A proline stands out in the loop that ends the target, the tellurite resistance protein TerB from Cytophagales. Together with nearby helices bearing both nonpolar and charged side chains, that loop forms the site for a 76-residue minibinder.

The target sequence is: MLDFQKKKQLGILVKIAMVDDEFADEERATIAKISSRYGATPQELEEIINSPTINESLAPMTMVEKMNFMMDCMLVILADNMVTSSEEYFARQIAGKLGFRQEVIAFLIENKEVERDQMRELMIPYLIPGH

The starting binder is: MSEKTLELIEDLRLLHLTKAYLARQMLKIVREGINSDGAEAELKQLLRQYGGVEREIPETIVAIVESQIEWIRRNQ

In silico complex, binder last:
Amino acid sequence: MLDFQKKKQLGILVKIAMVDDEFADEERATIAKISSRYGATPQELEEIINSPTINESLAPMTMVEKMNFMMDCMLVILADNMVTSSEEYFARQIAGKLGFRQEVIAFLIENKEVERDQMRELMIPYLIPGH
Amino acid sequence: MSEKTLELIEDLRLLHLTKAYLARQMLKIVREGINSDGAEAELKQLLRQYGGVEREIPETIVAIVESQIEWIRRNQ
Repeated sequence: MLDFQKKKQLGILVKIAMVDDEFADEERATIAKISSRYGATPQELEEIINSPTINESLAPMTMVEKMNFMMDCMLVILADNMVTSSEEYFARQIAGKLGFRQEVIAFLIENKEVERDQMRELMIPYLIPGH
Repeated sequence: MSEKTLELIEDLRLLHLTKAYLARQMLKIVREGINSDGAEAELKQLLRQYGGVEREIPETIVAIVESQIEWIRRNQ
């Protein structure tokens, strides 16, 4: 069962996948895998997909939570190995809201094969520490 | 321990790595001896960021300890 913060995060991931009004099979499969890791039921995921969310504010996040969420955004964007300009632009807006330098998006795309624990260390130069 | 506590421990590790990174960047500029307006601005920004990380570290330690104490109480 999803907590409130994870529900909002999953909603944002769905919005990324649907930015070009197409919900590709690869993106749907990737979101299903991420939603399962978040503890979502299939019914909770379908509700989020079918219920447009207008107010997508996130509660304060730890450094690890920010890094993990940014990496999950990139998993969705890279699901079919094609990155659209709309997806990349949207990802940069999310990165900025999370406190990352926008260059992190290009870095994550170029280094998509790096293991998650190592990727978090490599993301440190891109994170702008703040309150 | 709980999953929350594991995440906080990783966050603390990354905060320490970030602090070390910021210190190295500042020292790099100092060692290069560059006397420019760009160097002054960059050092001030790095120092401000360093101070932010310094504030977060003790808060994270408290959060870890409180989370573990709660876990102990629930598992007695």

All structures and binding outcomes here are computed predictions, and none is measured in an experiment. At the start, the binder's first helix lies against target M63, V64, R120, E121, I124 and P125, while its second helix meets the loop proline, P129. Mutations are always in the binder, and each candidate is compared with its parent, the best design so far.

Is H16Y predicted to be a gain-of-affinity mutation? Yes, predicted affinity improves greatly. Neither histidine nor tyrosine at this first-helix position keeps a steady contact with the target, so direct contacts do not explain the gain. Nearby, binder D11 takes over from E10 in a salt bridge with target R120, and binder L15 reaches target V64. The tyrosine may act indirectly on how the helix sits. This candidate becomes the parent.

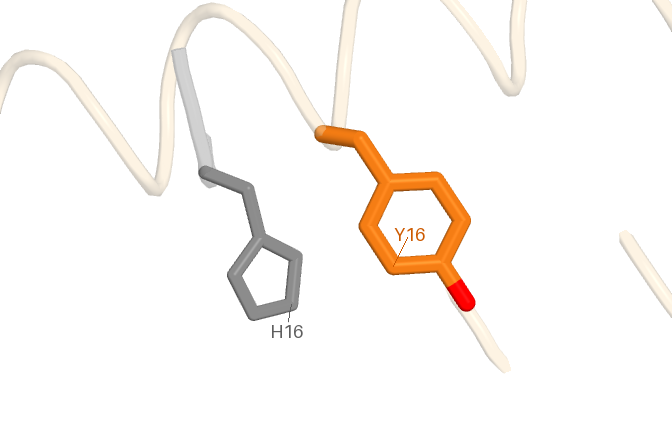
H16Y is shown with the old side chain gray and the new one orange; target residues, blue in close-ups, are too distant to be drawn here. Here and below, any dashes link polar atoms that lie close in one sampled model; a bond that most other predictions lack is treated as absent in the text.

Does Q45E+E56K bring about stronger predicted binding than the parent's? No, modelled binding weakens. In the parent's second helix, Q45 rests against target P129 and G130, while E56 hydrogen-bonds to target T62 and the backbone of M63 and V64. Neither replacement keeps a steady contact, and the binder shifts on the target. Either loss could be responsible.

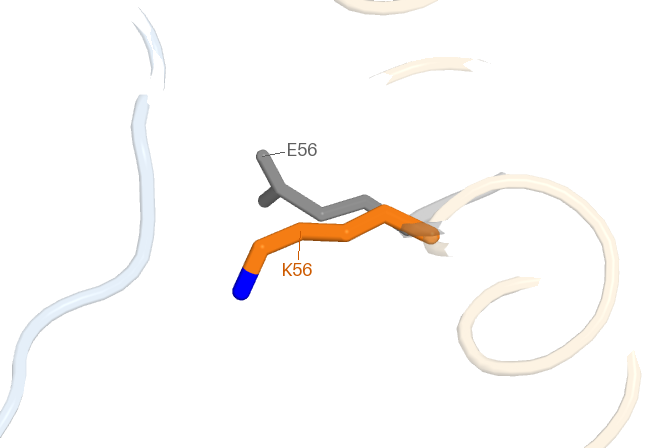
E56K is shown with the old binder laid onto the new pose and no target residue near enough to draw.

If we swap in E10R, does the modelled binder hold onto the target any differently? Yes, it is predicted to hold on better. E10, on the first helix, puts a negative charge beside target D117, whereas arginine forms a salt bridge with it. Relief of that repulsion may be enough to explain the gain. E10R joins H16Y in the parent.

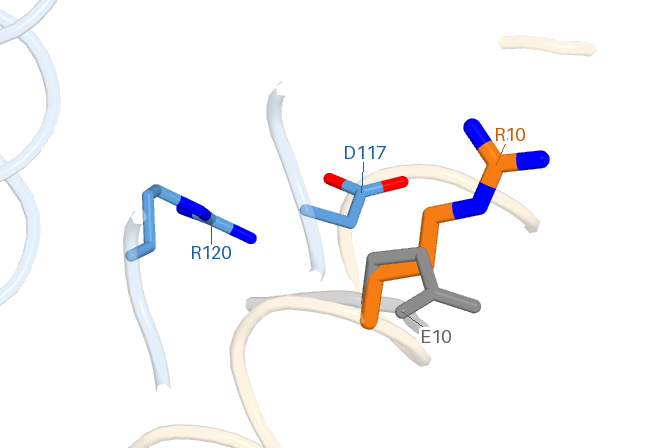
E10R is shown with target D117 and R120.

Does R10E+L15K raise predicted affinity? No, it reduces it. Glutamate at binder position 10 pairs with target R120 but again sits near the like charge of D117. On the same helix, L15 lies against target M63 and V64, while lysine only grazes M63. Undoing a favorable mutation probably costs something, and the lost nonpolar packing may add to that.

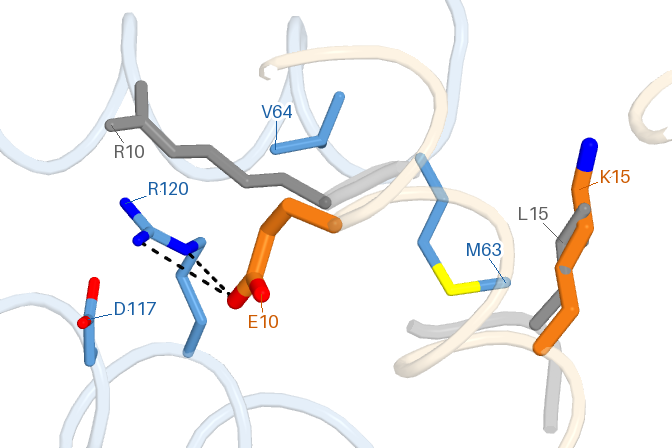
R10E+L15K is shown with target M63, V64, D117 and R120, the old binder laid onto the new pose.

Is E56Y expected to bind more strongly than the parent? No, predicted binding weakens. Tyrosine still touches target T62, but the hydrogen bonds to T62 and the backbone of M63 and V64 disappear. These residues lie where a target helix begins. Such places expose backbone NH groups, so the glutamate probably caps the helix in a way that tyrosine cannot.

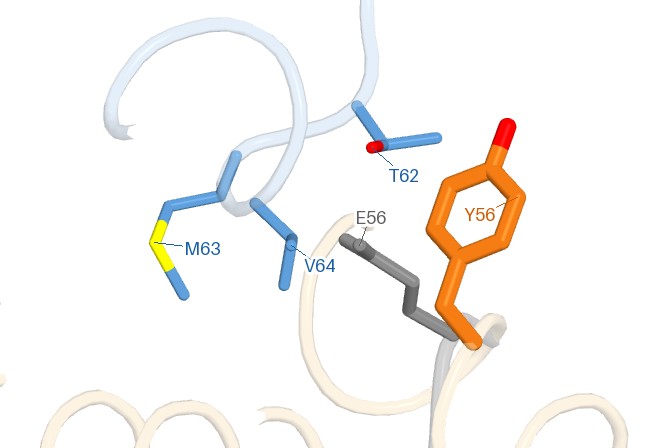
E56Y is shown with target T62, M63 and V64.

With E56I swapped in, does the predicted hold change? Yes, it loosens. Isoleucine leans on target T62 but has no side-chain atom that can accept a hydrogen bond. The second helix picks up contacts with target P129 and G130, which apparently do not make up for the glutamate's lost bonds.

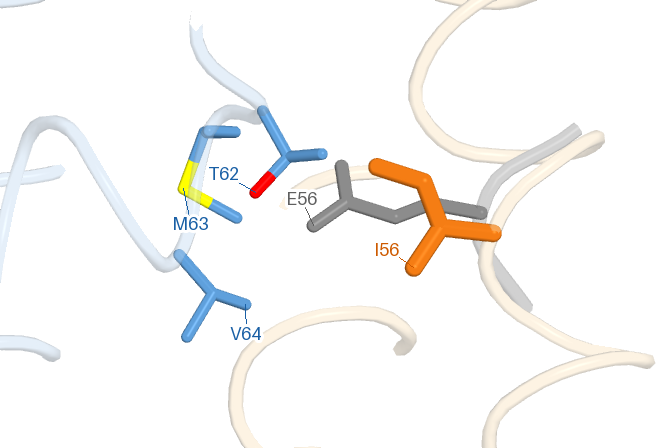
E56I is shown with target T62, M63 and V64.

Is T18V+Q45L a gain-of-affinity pair in the prediction? Yes, computed affinity improves. On the first helix, valine meets target M63 and I124 as threonine does, but has a methyl in place of the hydroxyl, which plausibly suits these nonpolar neighbors. On the second, L45 keeps the contact with target P129 and adds packing and a backbone-to-backbone hydrogen bond with G130. Binder L46 and Q49 also gain contacts with that loop. The credit cannot be divided, and both mutations pass into the parent.

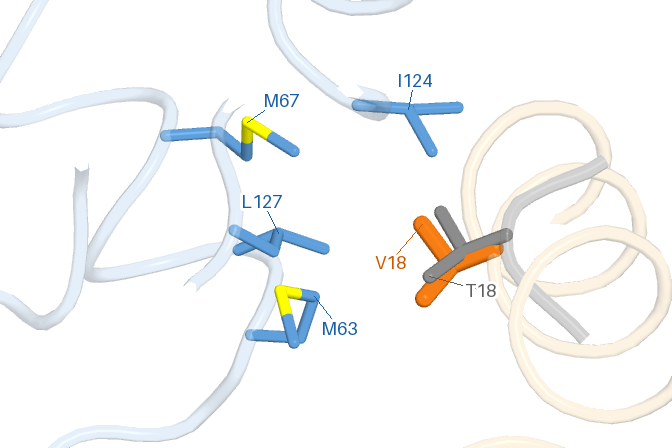
T18V is shown with target M63, M67, I124 and L127.

Does V18A bring about stronger modelled binding than the new parent's? No, predicted binding weakens. Alanine still touches target M63 and I124, but presumably fills the space between them less well. Contacts along the target loop also rearrange: the binder gains packing on I128, while its L45 loses target G130 and its L46 loses target P129.

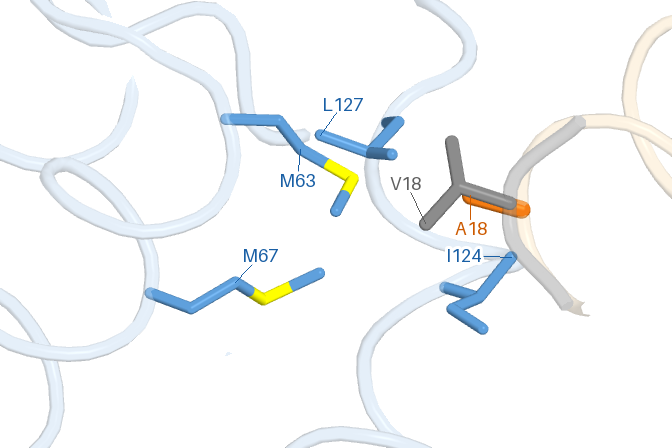
V18A is shown with target M63, M67, I124 and L127.

If we swap in R10S, is the binder expected to hold on any differently? Not really; the prediction is about the same. Serine trades the salt bridge with target D117 for hydrogen bonds to D117 and R120. This suggests that the position needs no positive charge, provided it is not acidic. The parent keeps R10.

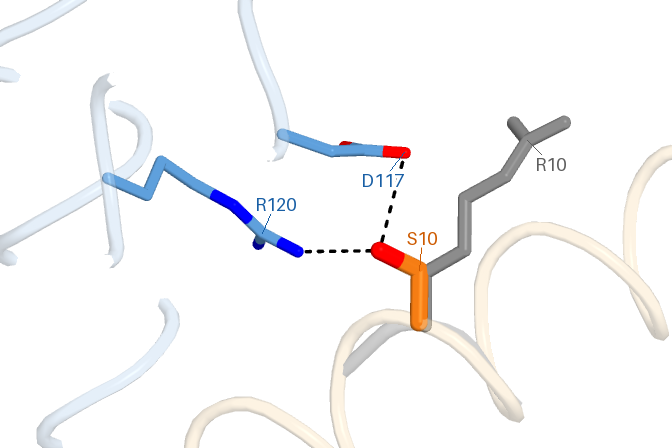
R10S is shown with target D117 and R120.

Is R13K predicted to gain affinity? No, computed affinity is essentially unchanged. On the first helix, arginine both lies against target E121 and forms a salt bridge with it. Lysine gives up the packing but keeps the bridge, which seems sufficient. R13 stays.

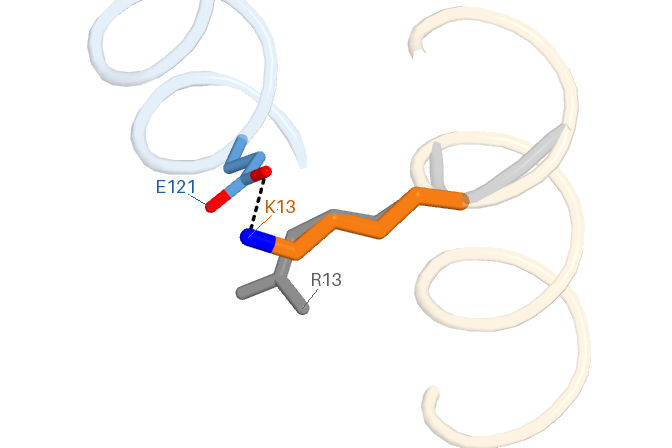
R13K is shown with target E121.

Does L17F strengthen predicted binding? No, it roughly matches the parent. Leucine and phenylalanine at this first-helix position both rest against target E121. The ring finds no new partner, which may be why its bulk adds nothing, and L17 is retained.

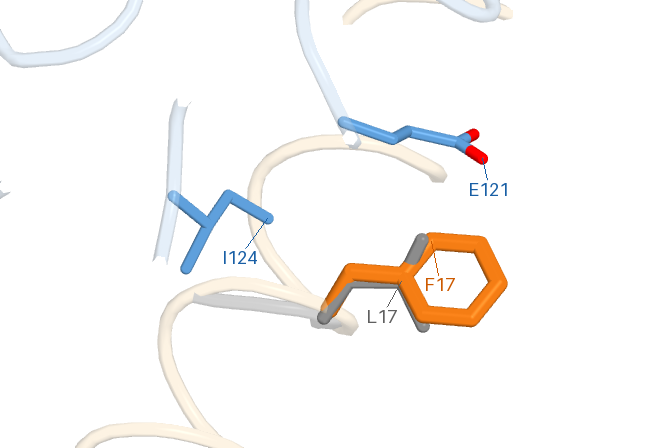
L17F is shown with target E121 and I124.

With D11E+Y21M in the first helix, does the modelled grip differ? Yes, it is predicted to weaken. E11 keeps the contact with target V64 but loses the aspartate's salt bridge with R120. Methionine spreads over target I124, P125, L127 and I128, yet lacks the tyrosine's hydrogen bond to the P125 backbone. Broader packing apparently fails to offset the lost polar bonds, though neither mutation is tested alone.

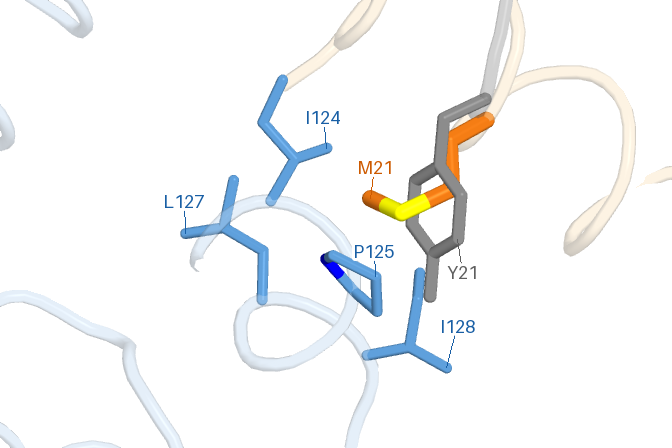
Y21M is shown with target I124, P125, L127 and I128.

Is R13H+V18E a gain-of-affinity combination? No, predicted affinity falls sharply. In the parent, R13 pairs with target E121 and V18 sits against target M63 and I124. The candidate cannot be placed reliably on the target, so there are no new contacts to read. A charge forced into a nonpolar spot is a plausible cause, as is loss of the salt bridge.

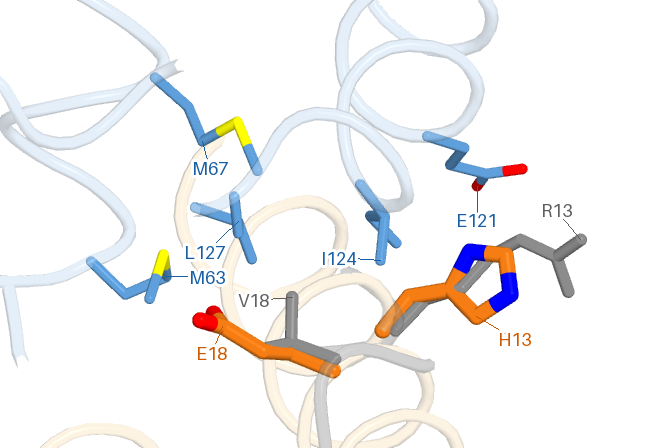
R13H+V18E is laid onto the parent's pose, with target M63, M67, E121, I124 and L127.

Does R10Q bring about stronger binding than the parent's? No, predicted binding is about level with it. Glutamine stays against target D117 without a salt bridge, again suggesting that a neutral polar side chain serves as well as arginine. The parent is unchanged.

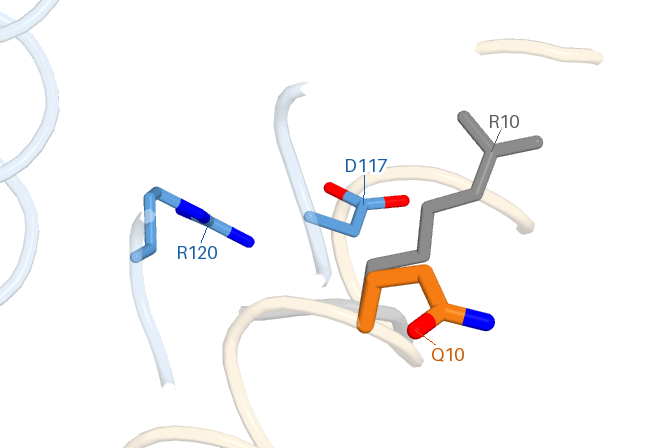
R10Q is shown with target D117 and R120.

If we swap in L45F+E56Q, does the binder hold on any differently? Yes, its predicted hold is weaker. Phenylalanine touches target P129 but loses the packing and backbone hydrogen bond with G130. Glutamine keeps a hydrogen bond to target T62 but not those to the backbone of M63 and V64. That fits a preference for a carboxylate at the start of the target helix, although L45F may share the blame.

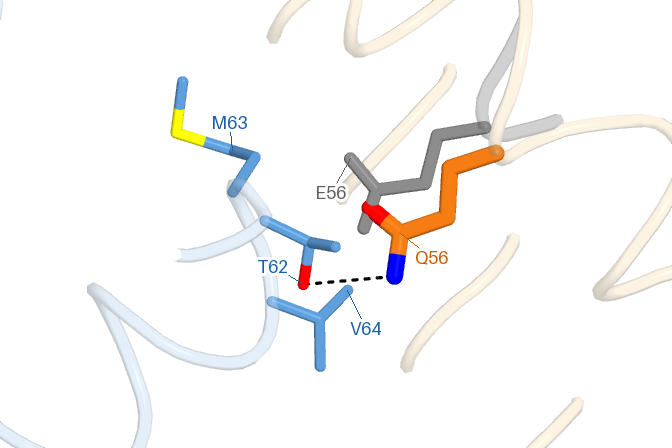
E56Q is shown with target T62, M63 and V64.

Does L17Y+E56M improve computed affinity? No, it reduces it greatly. Tyrosine meets target E121 much as leucine does. Methionine lies against target T62 and V64 with none of the glutamate's hydrogen bonds, and binder L15 and V53 both lose target M63. The missing cap probably contributes, but the size of the drop cannot be assigned to either mutation.

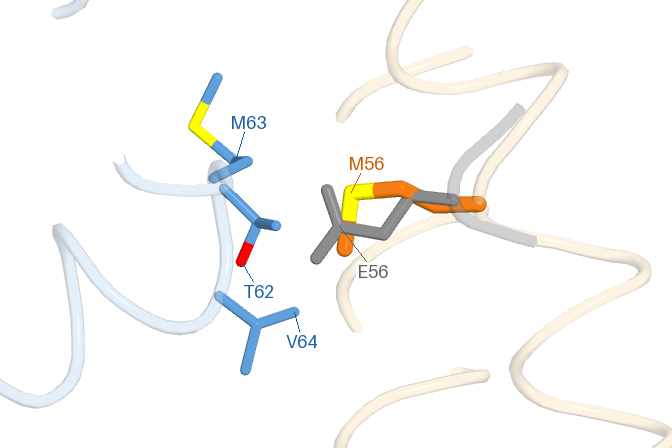
E56M is shown with target T62, M63 and V64.

Is R10H expected to bind more strongly than the parent? No, modelled binding is about the same. Histidine touches target D117 without the salt bridge, like glutamine. Binder Q49 adds a hydrogen bond to the backbone of target G130 with no evident benefit, and R10 remains.

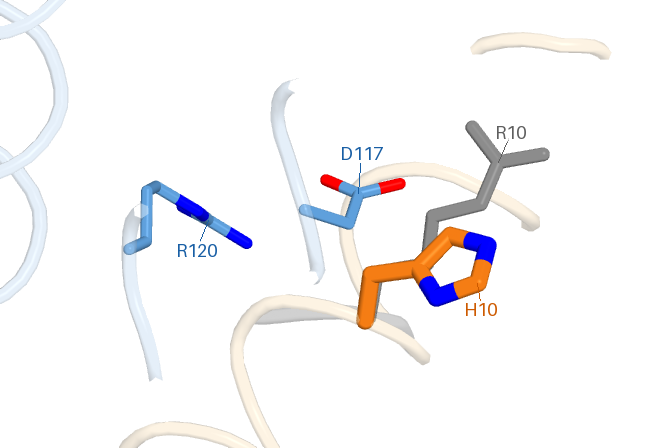
R10H is shown with target D117 and R120.

With V18L+Y21I swapped in, does the predicted hold change? Yes, it becomes much weaker. Leucine keeps target M63 and I124 and extends to L127. Isoleucine keeps target I124 but loses the tyrosine's packing and hydrogen bond at P125. Binder L15 and V53 also come away from target M63. The longer leucine may wedge the surfaces apart, but its effect cannot be separated from the loss of Y21.

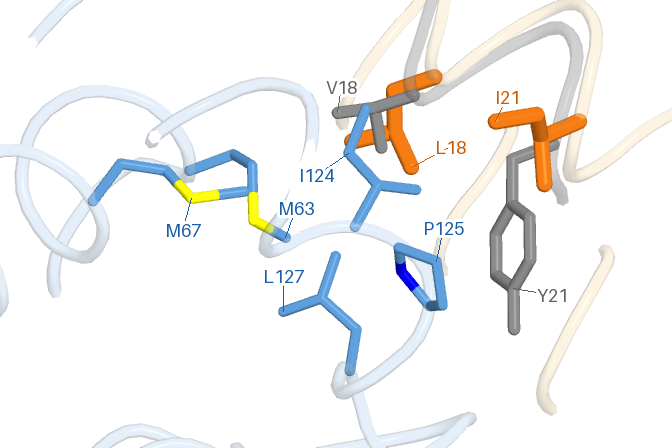
V18L+Y21I is shown with target M63, M67, I124, P125 and L127.

The best design overall is E10R+H16Y+T18V+Q45L, which has a confidently modelled interface and is predicted to bind far better than the start.

Its sequence is: MSEKTLELIRDLRLLYLVKAYLARQMLKIVREGINSDGAEAELKLLLRQYGGVEREIPETIVAIVESQIEWIRRNQ

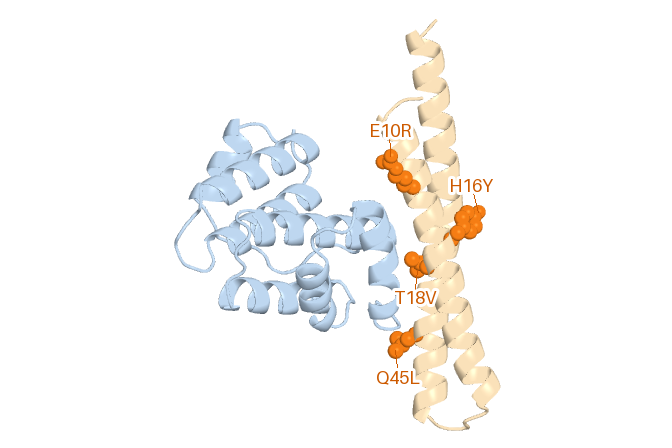
The final complex is shown with the target pale blue, the binder pale orange and the side chains that differ from the start as orange spheres.

Against this target, the predictions favor a nonpolar center with polar bonds around it. Binder L14, L15, V18 and V53 cover the patch formed by target M63, V64, M67 and I124. Valine does better than alanine at position 18, and the pairs that put leucine or glutamate there fare very poorly. Binder L45 and L46 lie against target P129, with binder Q49 bonding to the backbone of that loop. Tyrosine is strongly favored over histidine at binder position 16, despite making no steady target contact.

Among the binder's polar positions, the clearest predicted preference is for glutamate at 56, facing target T62 and the backbone of M63 and V64; every candidate that replaces it does worse. Binder D11, paired with target R120, and binder Y21, bonded to the backbone of target P125, also look worth keeping, though that evidence comes from paired mutations. The binder has more freedom at 13 (arginine or lysine), 17 (leucine or phenylalanine) and 10 (arginine, serine, glutamine or histidine). The predictions argue against an acid beside target D117, against trading the hydrogen bonds of binder E56 for bulk and, more tentatively, against placing charges on the nonpolar patch.